# Side-chain swaps in a minibinder against a Mycoplasma YigZ family protein

The binder covered a mostly helical surface of a YigZ family protein from Mycoplasma, where leucine and isoleucine side chains lay among polar residues and several lysines. All structures and effects on binding described here were computed predictions, and none was measured.

Target sequence: MFELIIKKSTFIAFAYEVTSKSQVSEINQELWKLHPKAKHICYAYLIFENGRLEEKGDDNSEPKGSAGIPLLNLLKIQKRQNIAVFVIRYFGGILLGKNKLPGAYIKTASGALKILDNKL

Starting binder, 75 residues: EIYRLKQKNKKIFEIYLKFLEDIGLNDGNPNVSFTSLEDAEIFKQLFIDYIYGDEDFNPDEDDDEMEVWIEVEKQ

This is the structural model for those sequences.
Amino acid sequence: MFELIIKKSTFIAFAYEVTSKSQVSEINQELWKLHPKAKHICYAYLIFENGRLEEKGDDNSEPKGSAGIPLLNLLKIQKRQNIAVFVIRYFGGILLGKNKLPGAYIKTASGALKILDNKL
Amino acid sequence: EIYRLKQKNKKIFEIYLKFLEDIGLNDGNPNVSFTSLEDAEIFKQLFIDYIYGDEDFNPDEDDDEMEVWIEVEKQ
């Protein structure tokens, strides 16, 4: 389990090698069990499964397009395959402007992806 | 055809260098190129999303000076 903290807002990212959408669902359920007080758990994946590319960005209750799409675009630009990235946000009492959310998700997820690369 | 992201503002270029480092694309050449317009547009949108989160970017002052575009070059 890898953990990154950016500034005063608490964003915690995890990156996983995955081969199916069901693995992503299992990870999502487990992360909610481990972080039941999280305000948001957002994610994205690119998975080659059964001869086709499956992709998703999930904002969870964040504003539409503020987390999932930036995360998915990060995975695409890095040319990832069979990777899922999750970002957990705890509300820290300090509001980020709506335009600052995508950058926070990008930076946190990139850190987790770099850590995954160093283990492989 | 080759597609490249371009920017003209000095502050935006400095943020671009931080962006390349943060997303793991800093190989010493800031001129990142794509053979697909779709990939270039994804890269542009990712950078725009990143810019608004940068601590040196003030949308009230800098948004009107943000010039980011895709240039096409034939080979």

The binder's first helix met target L74, Q78 and K114, while its second ran from target N73 and I77 past I106 to N99 and K100. Each mutant was made from, and compared with, the working design, meaning the best design up to that point. Swaps were carried forward only where stated.

## The two binder helices

The first mutant was I23V/I42M. Binder I23 had rested on target L74, with a backbone hydrogen bond to Q78, and binder I42 on target N73 and I77. The mutant was predicted to underperform the starting design. Those contacts survived and M42 also reached target K76, but binder D22 lost its backbone hydrogen bond to target K114. Either swap may have disturbed the fit.

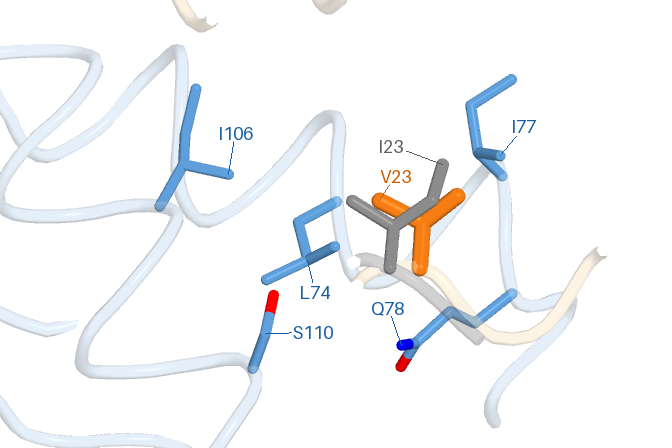
I23V near target L74 and Q78, with the old side chain gray, the new one orange and target residues blue. Throughout, dashed lines are the polar contacts of just the one model drawn; the text counts only contacts that most of the models share.

In F34I/L46A, binder F34 had grazed target I77, and L46 had nestled among target N73, L74, I77 and I106. Predicted affinity was far lower. I34 made no lasting contact, A46 only brushed the patch, and binder I42 slipped off target I77. Alanine was probably too small to fill the leucine's place, although its effect was not isolated.

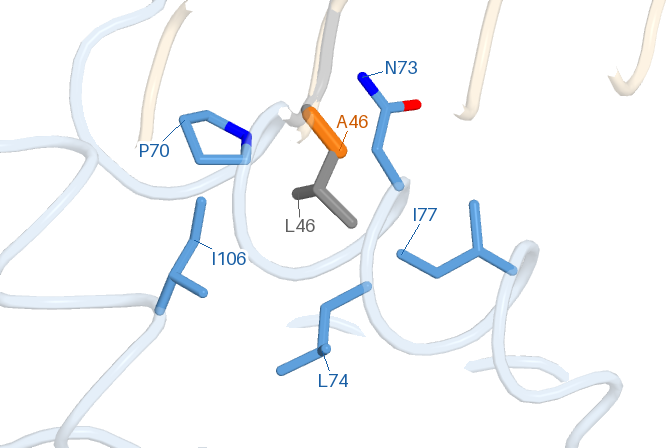
L46A among target N73, L74, I77 and I106.

E38K/G53F replaced binder E38, which had no stable contact, and G53, which had skimmed target N99, K100 and K107. It was likely an improvement and became the working design. K38 stayed free, whereas F53 lay against target I6, G103, A104 and K107. Target K107 also gained a salt bridge to binder D22 and lost contact with binder Y50. The contacts suggested that the ring helped by covering surface that glycine had left open, though K38 may have contributed.

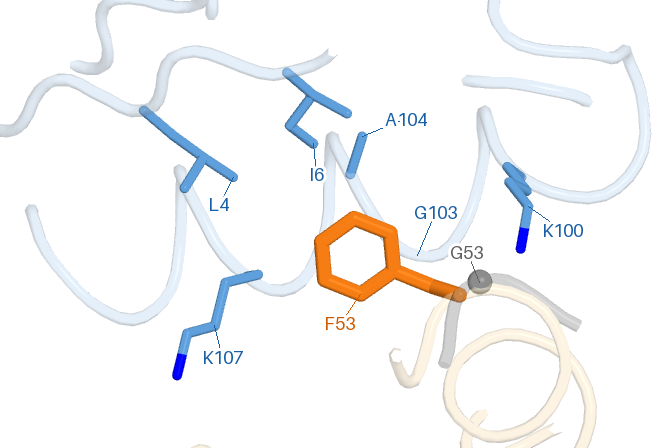
G53F beside target I6, G103, A104 and K107.

I23R/D39W changed the binder isoleucine on target L74 and an aspartate that had brushed target I77. In the prediction it fell far short of the working design. The binder shifted, neither new residue held a contact, and binder E21 lost its backbone hydrogen bond to target K114. A charged arginine was plausibly a poor partner for the nonpolar leucine.

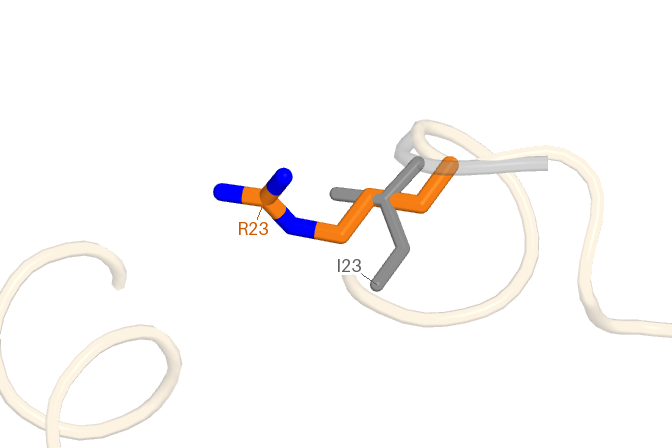
I23R, with the old binder laid onto the new pose and no target residue near enough to draw.

## Around target I77 and K107

F34N/I42L altered binder F34, at the fringe of target I77, and binder I42, seated on target N73 and I77. Computed affinity was lower. N34 had no steady partner and L42 only grazed target N73, K76 and I77, although binder D49 gained a backbone hydrogen bond with target G103. Leucine branches farther from the backbone than isoleucine and may have fitted less closely.

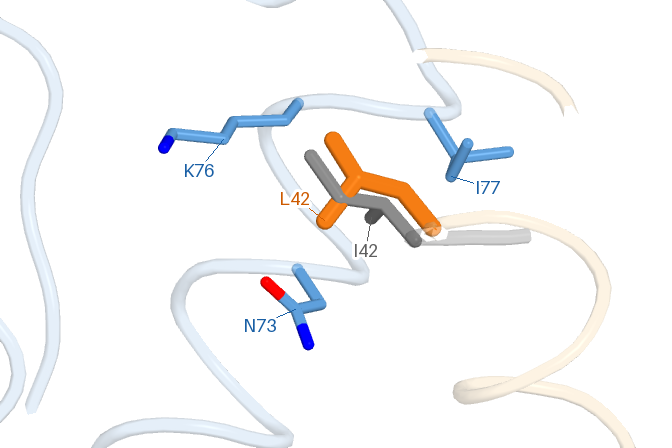
I42L beside target N73, K76 and I77.

I42K/F43M replaced two binder residues that had leaned on target I77, with I42 also meeting N73. It was likely a setback. Both new side chains kept these contacts, but K42 also came close to target K76. Repulsion between the lysines was a reasonable explanation, as was loss of the aromatic ring.

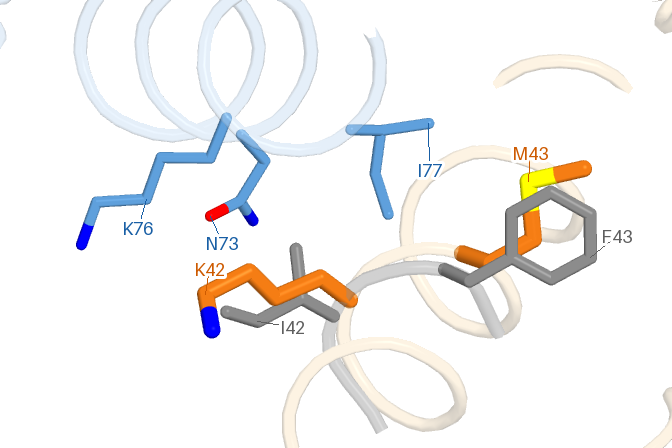
I42K and F43M beside target N73, K76 and I77.

In D22Q/I42Q, binder D22 had formed a salt bridge with target K107 and a backbone hydrogen bond to K114, while I42 had covered target N73 and I77. The mutant was predicted to underperform by a wide margin. Q22 kept the backbone bond and touched target K107 and S110, but the salt bridge was gone, and Q42 made only glancing contacts. The lost charge pair and looser packing may both have mattered.

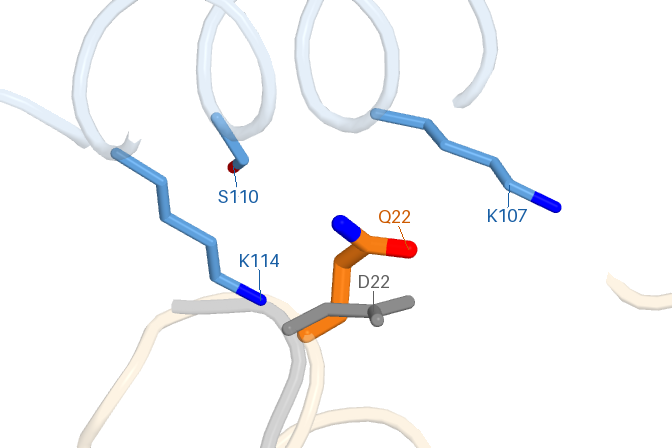
D22Q beside target K107, S110 and K114.

E21Y/L46N changed binder E21, whose backbone bonded to target K114, and L46, which sat among target N73, L74, I77 and I106. Predicted affinity was similar. Y21 kept the backbone bond, which needs no particular side chain. N46 lost target L74 but retained the other contacts and hydrogen-bonded to the backbone of target P70. Asparagine is shaped roughly like leucine, and the new bond may have offset the cost of burying a polar group.

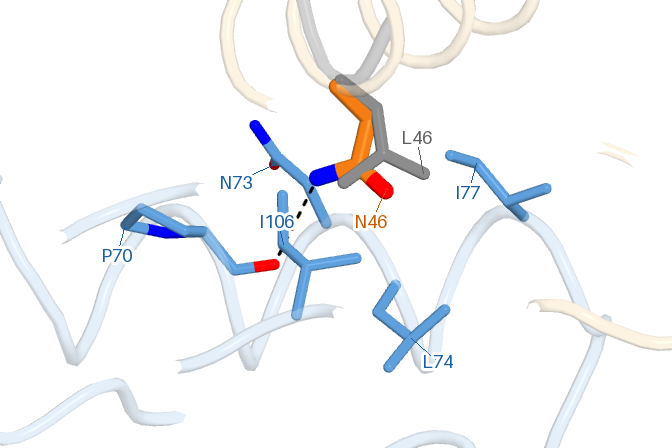
L46N among target P70, N73, L74, I77 and I106.

I42S/L46W swapped two binder residues that shared target N73 and I77. It was likely a large setback. The binder could no longer be placed reliably, so no new contacts could be read. Tryptophan may have been too bulky for the site, and serine offered little nonpolar surface.

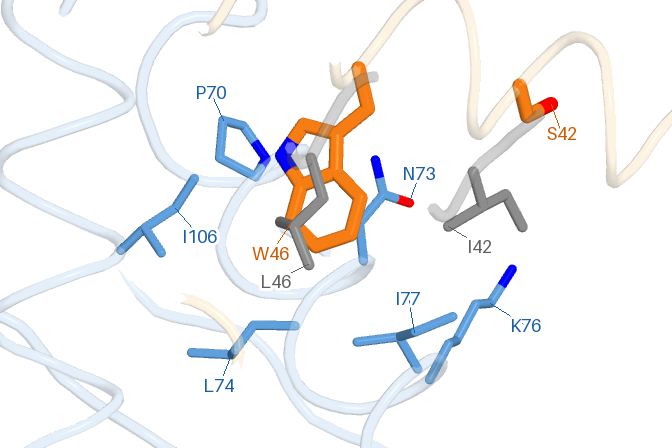
L46W and I42S with target N73, L74, I77 and I106.

D22N/Y52Q changed the binder aspartate paired with target K107 and the tyrosine that lay on target N99, its backbone bonded to K100. The mutant was expected to bind less well than the working design. Q52 preserved the tyrosine's contacts. N22 still touched target K107 and made backbone hydrogen bonds to S110 and K114, but formed no salt bridge. As with D22Q, this pointed to the value of the negative charge.

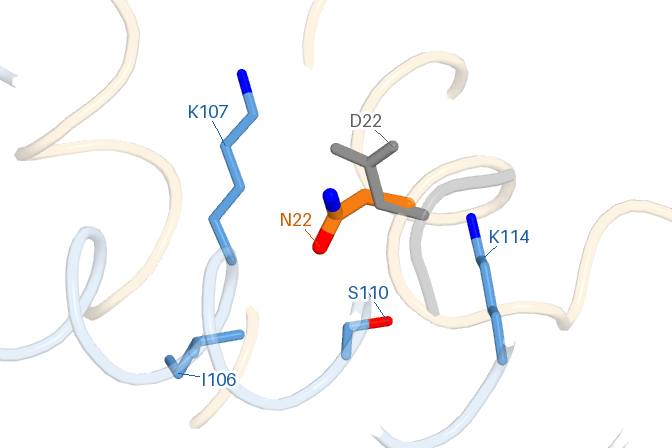
D22N beside target K107, S110 and K114.

I42Y/L46F put aromatic rings in place of the binder side chains that together covered target N73, L74, I77 and I106. Modelled affinity was much lower. No dependable arrangement of the complex emerged. Crowding by the rings was a possible cause, consistent with the mutant containing L46W.

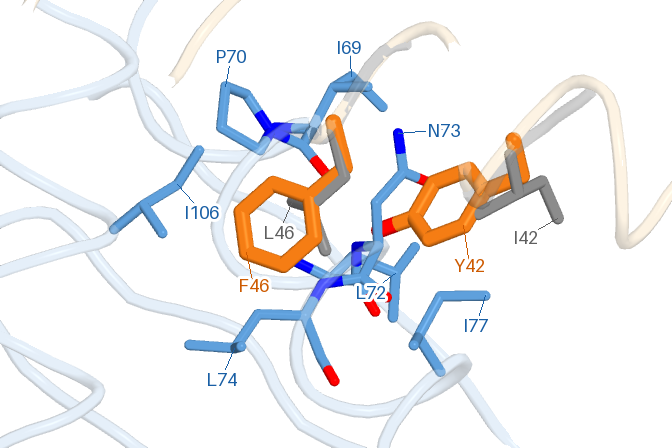
L46F and I42Y laid onto the earlier design's pose, near target N73, L74, I77 and I106.

In I23K/F43L, binder I23 had contacted target L74 and Q78, and F43 had rested on target I77. The pair was likely a major setback. The binder's position became uncertain, leaving no contacts to interpret. As with I23R, a positive charge may have been unwelcome beside target L74, though F43L could also have been responsible.

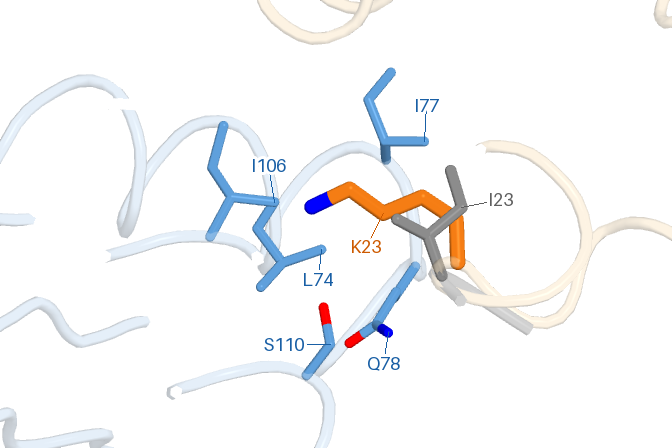
I23K laid onto the earlier design's pose, near target L74, I77 and Q78.

## The binder loop and second helix

K18R/G24Q changed binder residues in the first helix and the following loop, neither in steady contact with the target. The mutant was predicted to outperform the working design and replaced it. R18 remained free, while Q24 hydrogen-bonded to the side chain and backbone of target S110 and lay against K114. Binder L25 settled on target I77, and binder E21 lost its bond to target K114. Glutamine probably extended the interface onto this polar edge, although the swaps were not tested separately.

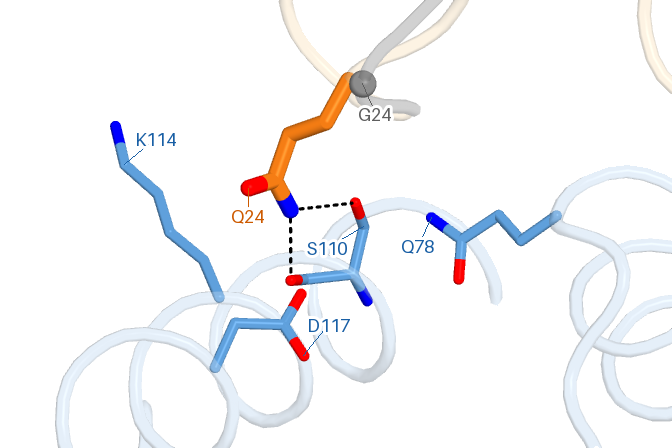
G24Q beside target Q78, S110, K114 and D117.

F43L/Y52K replaced the binder rings that had rested on target I77 and N99, respectively. Predicted affinity dropped sharply. The complex was too uncertain for its contacts to explain why. Both mutants containing F43L had now fared badly, suggesting that leucine replaced this ring poorly.

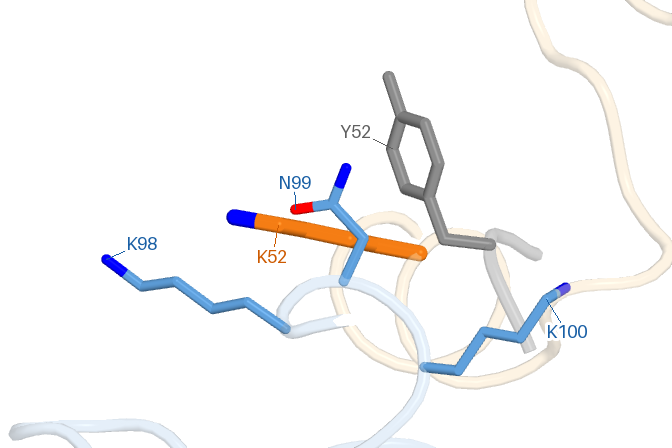
Y52K laid onto the earlier design's pose, near target K98, N99 and K100.

N26Y/T35S altered two binder loop residues with no lasting hold on the target. It was likely a wash. Neither new side chain engaged the target, which probably explained the indifference. Binder L25 lost its contact with target I77 at no evident cost.

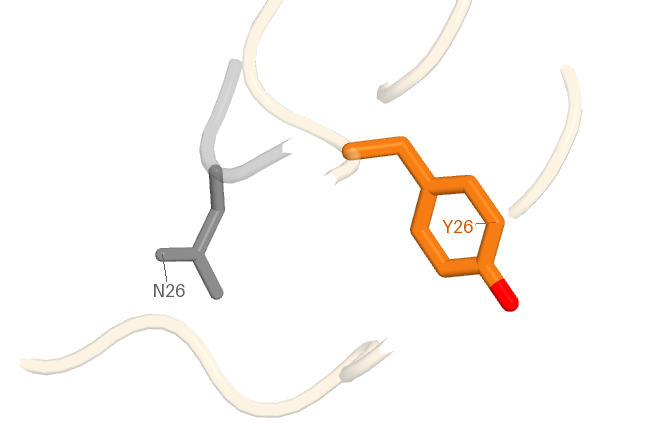
N26Y, with the old binder laid onto the new pose and no target residue near enough to draw.

In D49Q/Y52K, binder D49 had lain against target P102, and Y52 had met target N99 and K100. The mutant was predicted to underperform the working design. Both positions kept their contacts, while binder L46 gained target P70 and binder L25 lost target I77. These changes did not clearly explain the result, though a more positive binder may have suited the lysine-rich surface less well.

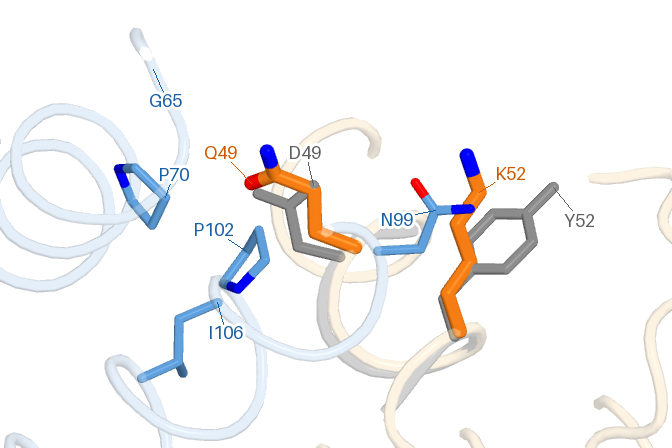
D49Q and Y52K near target P70, N99, P102 and I106.

D39W/L46W replaced binder D39, by then salt-bridged to target K79, and L46, still among target N73, L74, I77 and I106. Computed affinity was far lower. The binder found no well-defined position. Excess bulk at position 46 was again a plausible cause, perhaps compounded by removal of the charge pair.

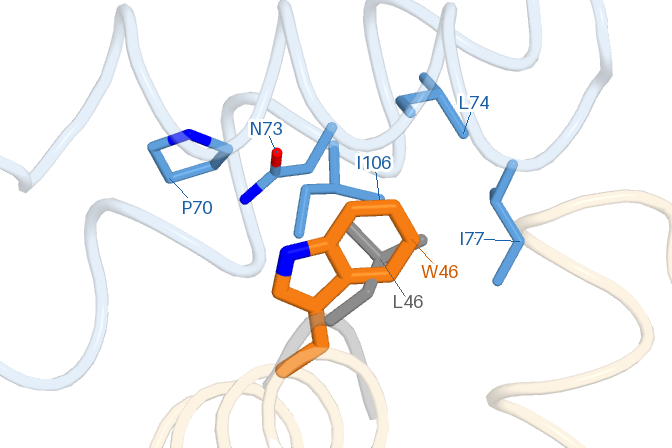
L46W among target P70, N73, L74, I77 and I106.

## The whole interface

The best design carried K18R/G24Q/E38K/G53F. It was predicted to bind far better than the starting design, with a confidently modelled interface.

Final binder: EIYRLKQKNKKIFEIYLRFLEDIQLNDGNPNVSFTSLKDAEIFKQLFIDYIYFDEDFNPDEDDDEMEVWIEVEKQ

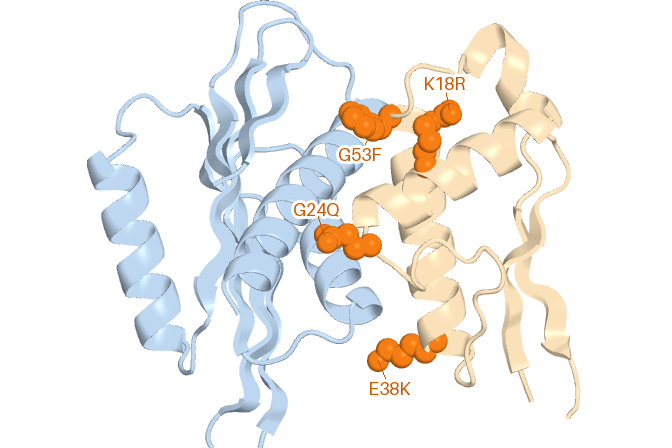
The final complex, with the target pale blue, the binder pale orange and side chains that differ from the start as orange spheres.

The predictions favored a closely fitted nonpolar core, with binder I23, I42, F43 and L46 covering target N73, L74, I77 and I106, supported by binder L25 and F34. No mutant that replaced I42 matched its working design. Position 46 appeared to need a medium-sized side chain, either leucine or a hydrogen-bonded asparagine.

Around that core, the predictions favored a ring at binder position 53 against target I6, G103 and A104, and a glutamine at position 24 bonding to target S110. The best design also kept acidic residues at positions 22 and 39, opposite target K107 and K79, and retained binder D49 and Y52 along target P102 and N99.

The predictions disfavored binders with alanine or aromatic rings at 46, leucine at 43, a neutral amide at 22, or positive charge at 23, 42 or 52. Because every mutant combined two swaps, each of these single-position preferences remained an inference.